# Reading a nanobody interface on a DUF1330 protein

The target is a DUF1330 domain-containing protein from Gammaproteobacteria, possibly one domain of it: MAAYAIVDVHIFDIADYLDYQQALGPLLREAGARYLARGGEFEVFAGHMQPERLIILEFPSHDRLRQFFQGDDYQALLPQQEACCRACVIGVSGLPEPTLP

The starting binder is a nanobody (VHH) of 113 residues: QVQLQESGGGLVQPGGSLRLSCAASGTDISDSVMGWYRQAPGKERELVASIFKDRPAYYAESVEGRFTISRDNVKNTLYLQMNSLKPEDTAMYYCRDISTLSWGQGTQVTVSS

Predicted structure:
Amino acid sequence: MAAYAIVDVHIFDIADYLDYQQALGPLLREAGARYLARGGEFEVFAGHMQPERLIILEFPSHDRLRQFFQGDDYQALLPQQEACCRACVIGVSGLPEPTLP
Amino acid sequence: QVQLQESGGGLVQPGGSLRLSCAASGTDISDSVMGWYRQAPGKERELVASIFKDRPAYYAESVEGRFTISRDNVKNTLYLQMNSLKPEDTAMYYCRDISTLSWGQGTQVTVSS
């Protein structure tokens, strides 16, 4: 069952962020992740959320999502991430199959 | 073609020091995230430290304060200074260019009385 990483990122160095994305991309592919949203337009319809740049990543499972973000490869990139941005990351389990209201 | 060659491993007594080197070719380490990993017998390979440009390095909790990662961009060489070595530090140590997902062949470090 799929799981989703919801990422809110503040970029303060765009050139370094692009380099970081190039390093991060192969690692995400090895983890089986794919982008569902990548910095698109967003609106806040209720509440006090103040996101800056939203990213949604789909992983094959919550275990794979957890292994990636708690894994050594992601942590090894933290010096490069911290050079360009600040990120808040949460993981959420998906449903076993699509459901309609 | 990225090639990473580690050296400087060996046998050392507890409390001793070693300095590992990793000579790189086919890549410019000044633009890469570089790291040291280690693998003890029967255990999974684990990150020890990583470095990117002049930013603060990352260290695993088990080595923080004892190990120092550094690099020489002119020689295109990564280093790991290991002080206050413990038997638990016994492992094969690998250099990695994390930006290109490239691994070295490893150098053995054995800490034994």
């Amino acid at each position: 069952m799929a799981a989703y990483a919801i990422v809110d990122v503040h970029i303060f160095d765009i050139a370094d962020y692009l380099d970081y994305q190039q390093a991060l991309g192969p690692l995400l592919r090895e983890a089986g992740a794919r982008y569902l949203a990548r910095g698109g337009e967003f609106e806040v319809f209720a509440g006090h959320m103040q996101p800056e740049r939203l990213i949604i990543l789909e992983f094959p499972s919550h275990d794979r999502l957890r292994q990636f973000f708690q894994g050594d490869d992601y942590q090894a990139l933290l010096p490069q991430q911290e050079a360009c941005c600040r990120a808040c990351v949460i993981g959420v389990s998906g449903l076993p199959e699509p459901t309609l209201p | 073609q990225v090639q990473l060659q580690e050296s400087g491993g060996g046998l050392v007594q507890p409390g001793g020091s070693l300095r590992l080197s990793c000579a790189a070719s086919g890549t410019d380490i000044s633009d890469s995230v570089m790291g040291w990993y280690r693998q003890a017998p029967g255990k999974e390979r684990e990150l020890v430290a990583s470095i990117f440009k002049d930013r603060p390095a990352y260290y695993a909790e088990s080595v923080e304060g004892r190990f120092t990662i550094s690099r020489d961009n002119v020689k295109n060489t990564l280093y790991l200074q290991m002080n206050s070595l413990k038997p638990e530090d016994t492992a094969m140590y690998y250099c990695r260019d994390i930006s290109t997902l490239s691994w070295g062949q490893g150098t053995q470090v054995t800490v034994s009385s």

The site is a helical surface, centred on the target's stretch from Asp72 to Ala83. The nanobody's framework and CDR2 meet the target's Asp72, Gln75 and Ala76, while its Tyr37 hydrogen-bonds to the target's Asp73 and its Arg96 forms a salt bridge there. At the edges, the nanobody's Lys53 pairs with the target's Asp16, and CDR3 reaches the target's Pro26 and Leu27.

Every structure and outcome here is computed, and none is measured. Numbering runs sequentially along each chain and follows no antibody scheme. Each trial edits the template, the best nanobody so far.

## Trial 1: p.Phe52Thr

What happens when p.Phe52Thr puts a small polar side chain into CDR2?

Result: The edit is predicted to weaken binding. In the template, Phe52 rests against the target's Pro79, Gln80 and Ala83. The variant has no reliable pose, so its contacts are unknown, but threonine probably cannot cover the surface that the ring does.

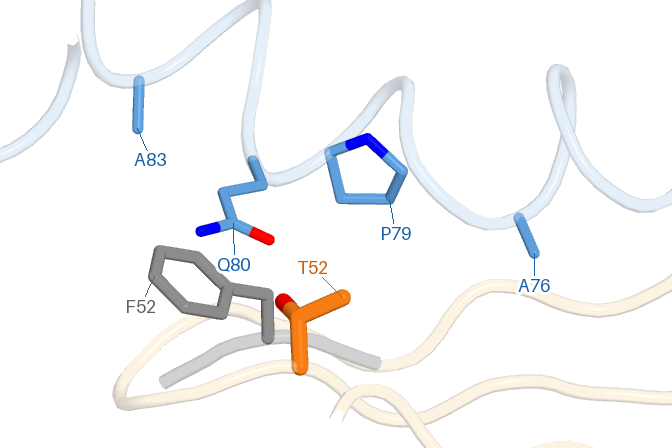
The p.Phe52Thr edit, old side chain gray and new orange, with the target's Ala76, Pro79, Gln80 and Ala83 in blue. Only one of the repeated predictions is pictured each time, with dashes for its possible hydrogen bonds; a bond that most other predictions lack is treated as absent in the text.

## Trial 2: p.Val33Thr

In CDR1, p.Val33Thr trades a methyl group for a hydroxyl. Does that matter?

Result: Predicted affinity rises. Valine lies against the target's Leu77 and Gln80, whereas threonine keeps the Leu77 contact and hydrogen-bonds to Gln80. A compact side chain that is partly polar seems to suit these mixed neighbours. Thr33 enters the template.

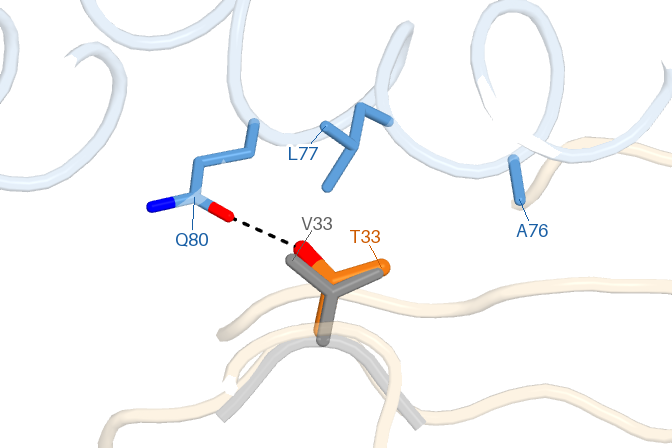
The p.Val33Thr edit beside the target's Ala76, Leu77 and Gln80.

## Trial 3: p.Pro56Met

How does CDR2 respond when p.Pro56Met exchanges a rigid ring for a flexible chain?

Result: This is a predicted loss. Both residues only graze the target's Pro79, so the contacts do not explain it. Proline restricts the backbone and may help hold the loop in shape.

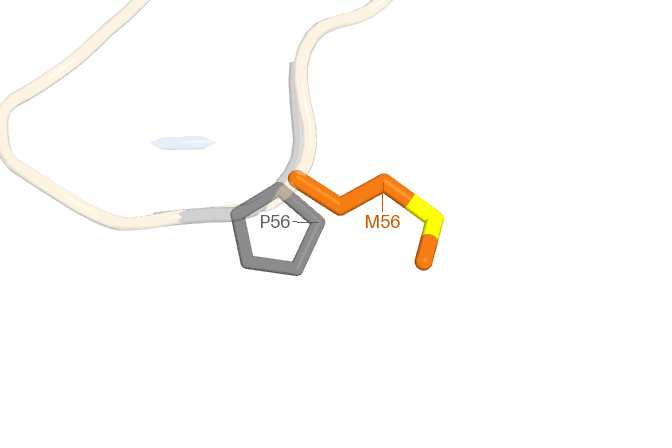
The p.Pro56Met edit, with no target residue near enough to draw.

## Trial 4: p.Pro56Leu

What about a branched side chain at the same place, through p.Pro56Leu?

Result: The variant scores below the template. Leu56 reaches the target's Ala83, but the nanobody's Phe52 and Arg55 lose it. Phe52 also leaves the target's Pro79 and meets Asp19, while the nanobody's Ile98 picks up the target's Leu27. Both replacements thus fit the idea that Pro56, which stays, serves the loop's shape.

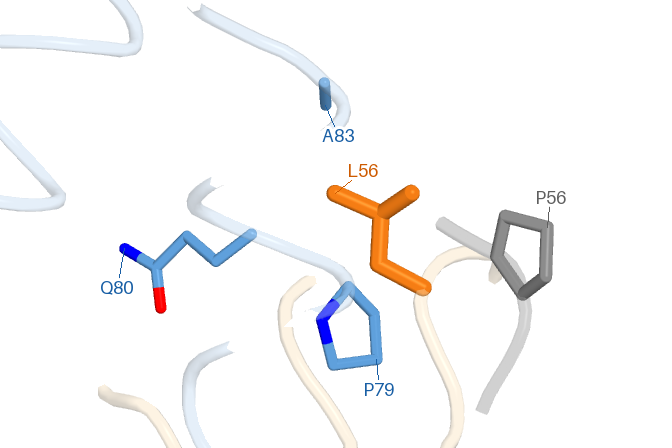
The p.Pro56Leu edit near the target's Pro79, Gln80 and Ala83, with the old binder laid onto the new pose.

## Trial 5: p.Ser50Asn

What follows when p.Ser50Asn enlarges a polar residue in CDR2?

Result: Predicted affinity falls sharply. Ser50 sits against the target's Ala76 and hydrogen-bonds to its backbone. With asparagine, no dependable pose emerges. Such a close approach to the helix probably needs a small side chain with a precisely placed donor.

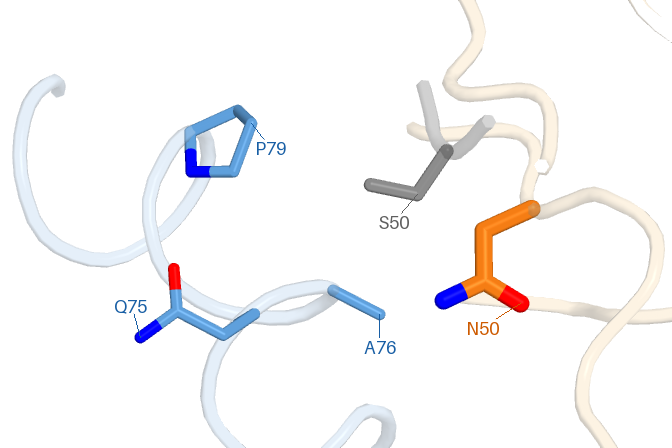
The p.Ser50Asn edit with the target's Gln75, Ala76 and Pro79.

## Trial 6: p.Thr33Val/p.Ser50Pro

How does the nanobody fare with p.Thr33Val/p.Ser50Pro, which restores valine in CDR1 and adds proline to CDR2?

Result: The pair brings a large predicted loss, and the complex cannot be modelled with confidence. Neither new side chain can make the old hydrogen bonds to the target's Gln80 and the backbone of Ala76. The starting design docks with Val33, so Pro50 is the likelier cause.

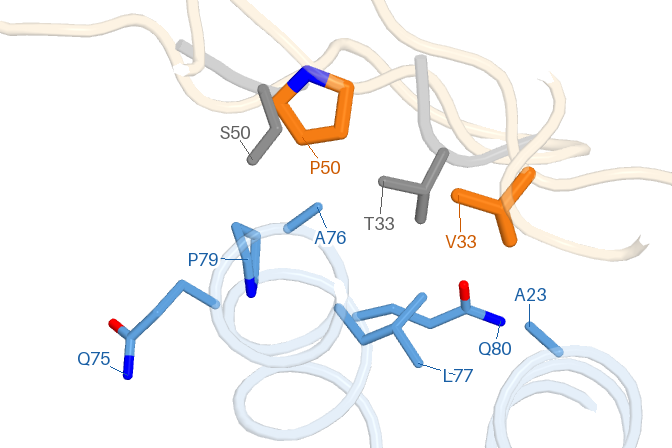
The p.Thr33Val/p.Ser50Pro edits among the target's Ala23, Ala76, Leu77 and Gln80.

## Trial 7: p.Leu101Ile

Does CDR3 register the shifted branch point of p.Leu101Ile?

Result: Predicted binding is essentially unchanged. Either isomer leans on the target's Pro26 and Leu27, suggesting that this nonpolar patch accepts both shapes. The template keeps leucine.

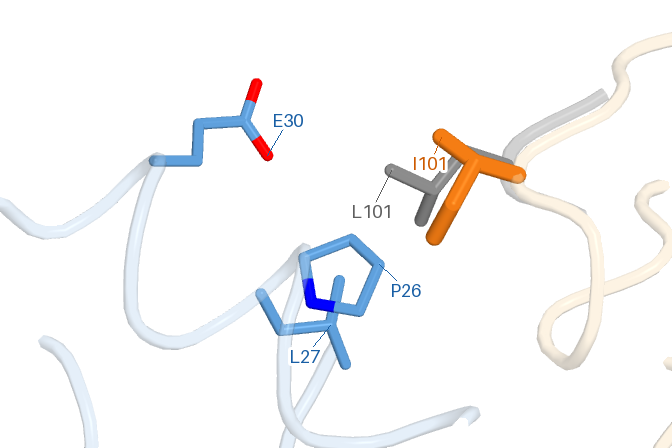
The p.Leu101Ile edit next to the target's Pro26, Leu27 and Glu30.

## Trial 8: p.Tyr58Thr

In CDR2, p.Tyr58Thr keeps a hydroxyl but shortens its reach. What is the effect?

Result: The edit is predicted to impair binding. Tyrosine hydrogen-bonds to the target's Gln75 and packs against both it and Pro79. Threonine retains only Pro79, apparently being too short for Gln75. A new contact between the nanobody's Arg55 and the target's Glu82 does not make up the difference.

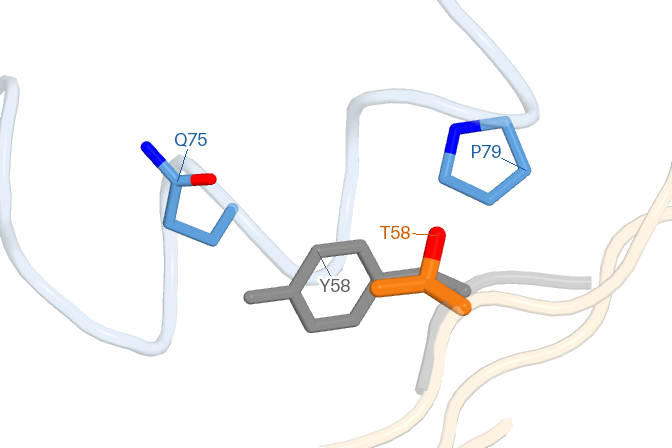
The p.Tyr58Thr edit with the target's Gln75 and Pro79.

## Trial 9: p.Tyr58Arg

And if p.Tyr58Arg puts a long, charged side chain there?

Result: The variant scores about level with the template. Arginine hydrogen-bonds to both the side chain and the backbone of the target's Gln75, and lies along Gln75, Leu78 and Pro79. It seems to do tyrosine's job, yet the added contacts bring no clear benefit, and Tyr58 stays.

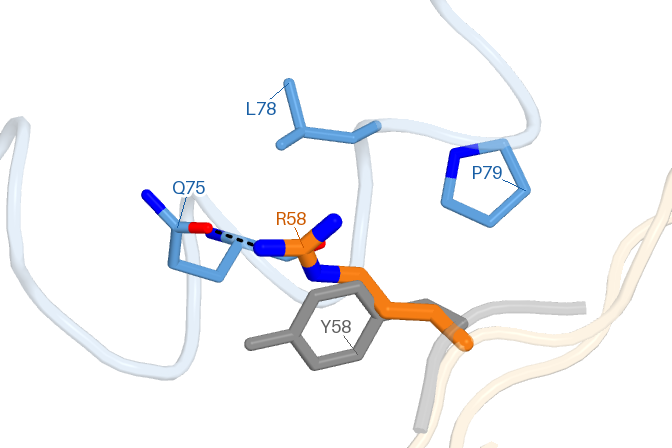
The p.Tyr58Arg edit alongside the target's Gln75, Leu78 and Pro79.

## Trial 10: p.Phe52Ile/p.Tyr58Arg

What comes of replacing both CDR2 aromatics with p.Phe52Ile/p.Tyr58Arg?

Result: The variant scores far below the template and lacks a trustworthy pose. Arg58 alone is neutral, which points to Ile52, or to the combination. Isoleucine is hydrophobic, so the broad, flat shape of Phe52 may be what matters against the target's Pro79, Gln80 and Ala83.

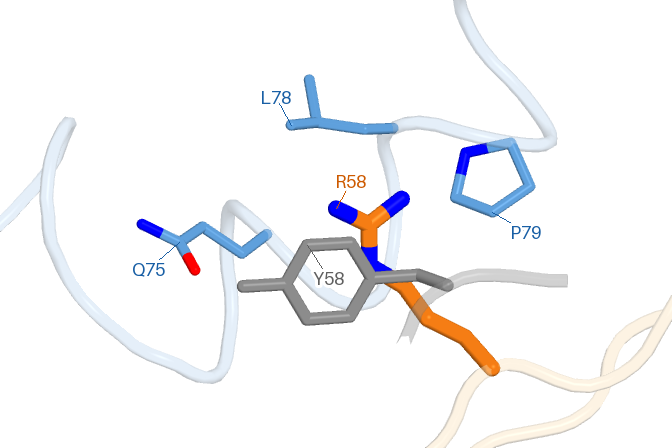
The p.Tyr58Arg edit from this pair, with the target's Gln75, Leu78 and Pro79.

## Trial 11: p.Ile98Leu

What does another isomer swap in CDR3, p.Ile98Leu, do?

Result: It is predicted to strengthen binding. Both side chains touch the target's Ala76 and Leu77, so the contacts leave the gain unexplained. Leucine branches farther from the backbone and may settle more comfortably. Leu98 joins Thr33 in the template.

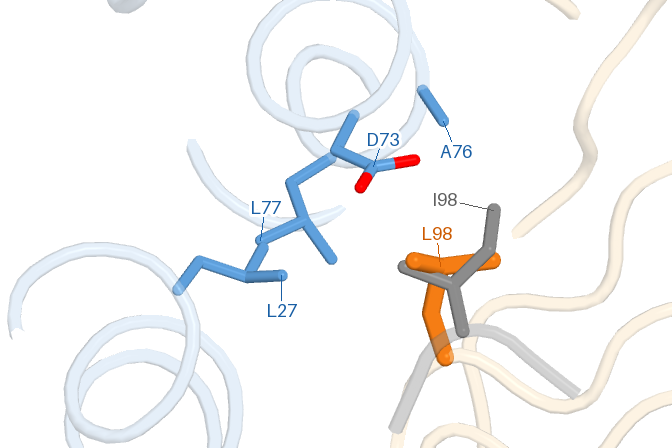
The p.Ile98Leu edit amid the target's Leu27, Asp73, Ala76 and Leu77.

## Trial 12: p.Thr33Leu

How does CDR1 take the larger, nonpolar side chain of p.Thr33Leu?

Result: Predicted affinity falls steeply. Leu33 touches the target's Ala76 and Leu77 but gives up the hydrogen bond to Gln80. The nanobody's Phe52 loses the target's Pro79 and Ala83, and its Leu98 loses Leu77, despite a new salt bridge from its Lys53 to the target's Asp19. The extra bulk probably displaces neighbouring side chains.

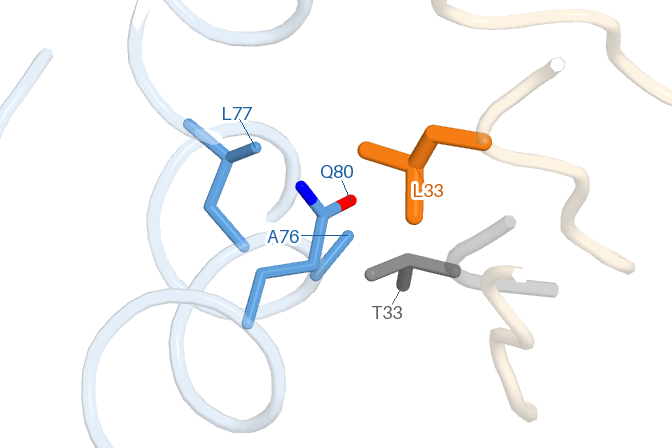
The p.Thr33Leu edit facing the target's Ala76, Leu77 and Gln80.

## Trial 13: p.Ser99Thr

Does the methyl group that p.Ser99Thr adds to CDR3 make a difference?

Result: There is no appreciable change in predicted binding. Neither residue keeps a lasting contact with the target, so the methyl presumably has little to act on. Ser99 remains.

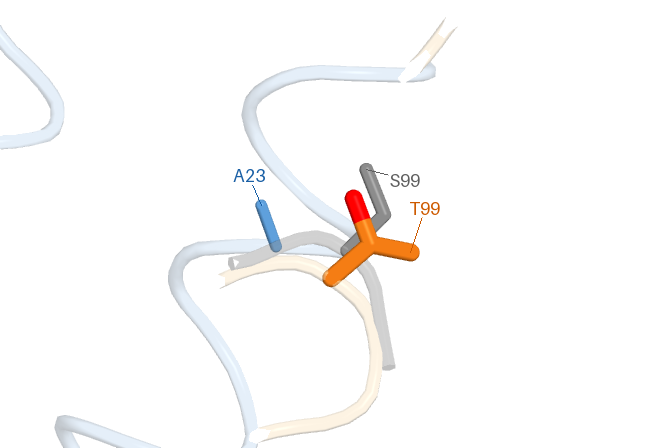
The p.Ser99Thr edit with the target's Ala23.

## Trial 14: p.Thr33Lys

What happens when p.Thr33Lys brings length and charge to CDR1?

Result: The edit is predicted to impair binding severely. Threonine fits against the target's Leu77 and bonds to Gln80, but lysine yields no credible pose. As with leucine, the space seems too small, and burying a charge could add to the cost.

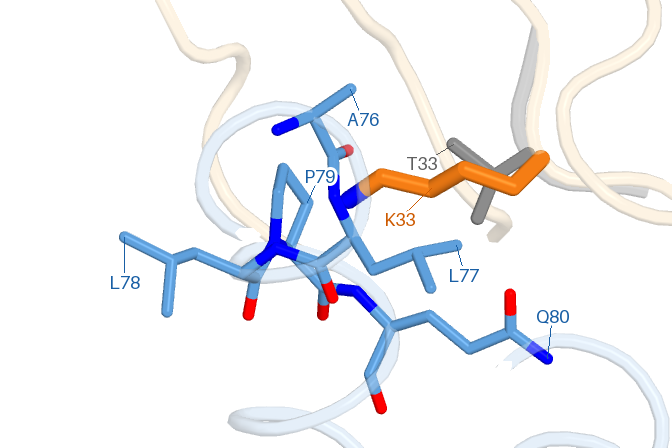
The p.Thr33Lys variant laid onto the earlier design's pose, near the target's Ala76, Leu77 and Gln80.

## Trial 15: p.Tyr58Lys

How does lysine compare with tyrosine in CDR2, as p.Tyr58Lys has it?

Result: Predicted affinity holds roughly steady. Lysine no longer packs against the target's Gln75, but still hydrogen-bonds to it and touches Pro79. Across tyrosine, threonine, arginine and lysine, reaching Gln75 with a hydrogen bond appears to be what counts. The template keeps Tyr58.

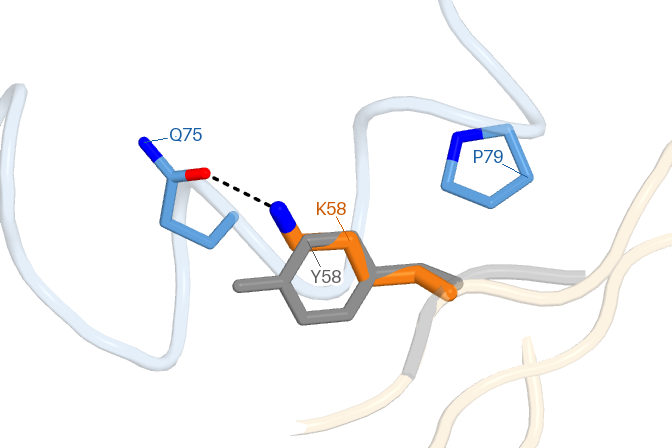
The p.Tyr58Lys edit beside the target's Gln75 and Pro79.

## Trial 16: p.Thr33Pro/p.Arg55Lys

What results when p.Thr33Pro/p.Arg55Lys puts a ring into CDR1 and swaps basic residues in CDR2?

Result: Together they give a predicted gain, and both are carried forward. Pro33 drops the hydrogen bond to the target's Gln80, keeps Leu77 and adds Ala23. Where Arg55 touches only the target's Ala83, Lys55 also meets Gln80 and Asp16, taking over the Asp16 salt bridge from the nanobody's Lys53.

The nanobody's Phe52 shifts from the target's Pro79 and Ala83 toward Asp19 and Ala23, and its Asp54 comes near the target's Asp16, a possible repulsion. Compact packing and the relocated salt bridge may both help, but neither edit is tried alone, so neither can take the credit.

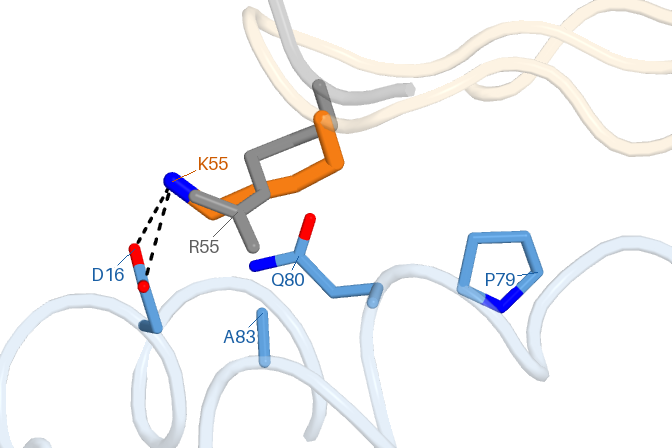
The p.Arg55Lys edit with the target's Asp16, Pro79, Gln80 and Ala83, the old binder laid onto the new pose.

## The final design

The best design overall carries p.Val33Pro/p.Arg55Lys/p.Ile98Leu: QVQLQESGGGLVQPGGSLRLSCAASGTDISDSPMGWYRQAPGKERELVASIFKDKPAYYAESVEGRFTISRDNVKNTLYLQMNSLKPEDTAMYYCRDLSTLSWGQGTQVTVSS

It scores far above the start, and its interface is modelled with confidence. In this model, the nanobody's Leu98 rests on the target's Asp73 and its Leu101 on Glu30, so their earlier partners are not fixed.

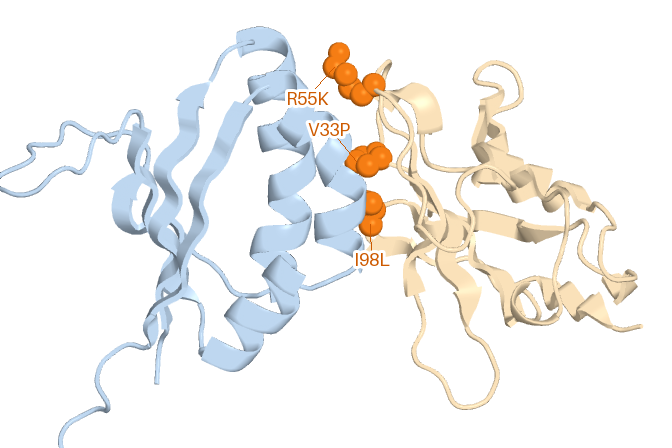
The whole final complex, target pale blue and binder pale orange, with side chains that differ from the start as orange spheres.

## What this target wants from a binder

The predictions favor a close fit along the target's helix around Ala76. On the nanobody, that means serine at 50 to bond with the Ala76 backbone, phenylalanine at 52 against Gln80, and a long hydrogen-bonding side chain at 58 for Gln75, whether tyrosine, arginine or lysine. Position 33 needs a compact residue against the target's Leu77: threonine, or proline when paired with Lys55. Leucine is preferred at 98, while 101 accepts leucine or isoleucine and 99 serine or threonine.

The best model also offers the nanobody's Lys55 to the target's Asp16, its Tyr37 and Arg96 to Asp73, and its Leu47 backbone to Asp72. Those last three positions are never edited, so their importance is inferred from the structure alone.

The predictions argue against bulk at 33, asparagine or proline at 50, giving up the ring at 52, replacing Pro56, and a side chain at 58 too short to reach the target's Gln75.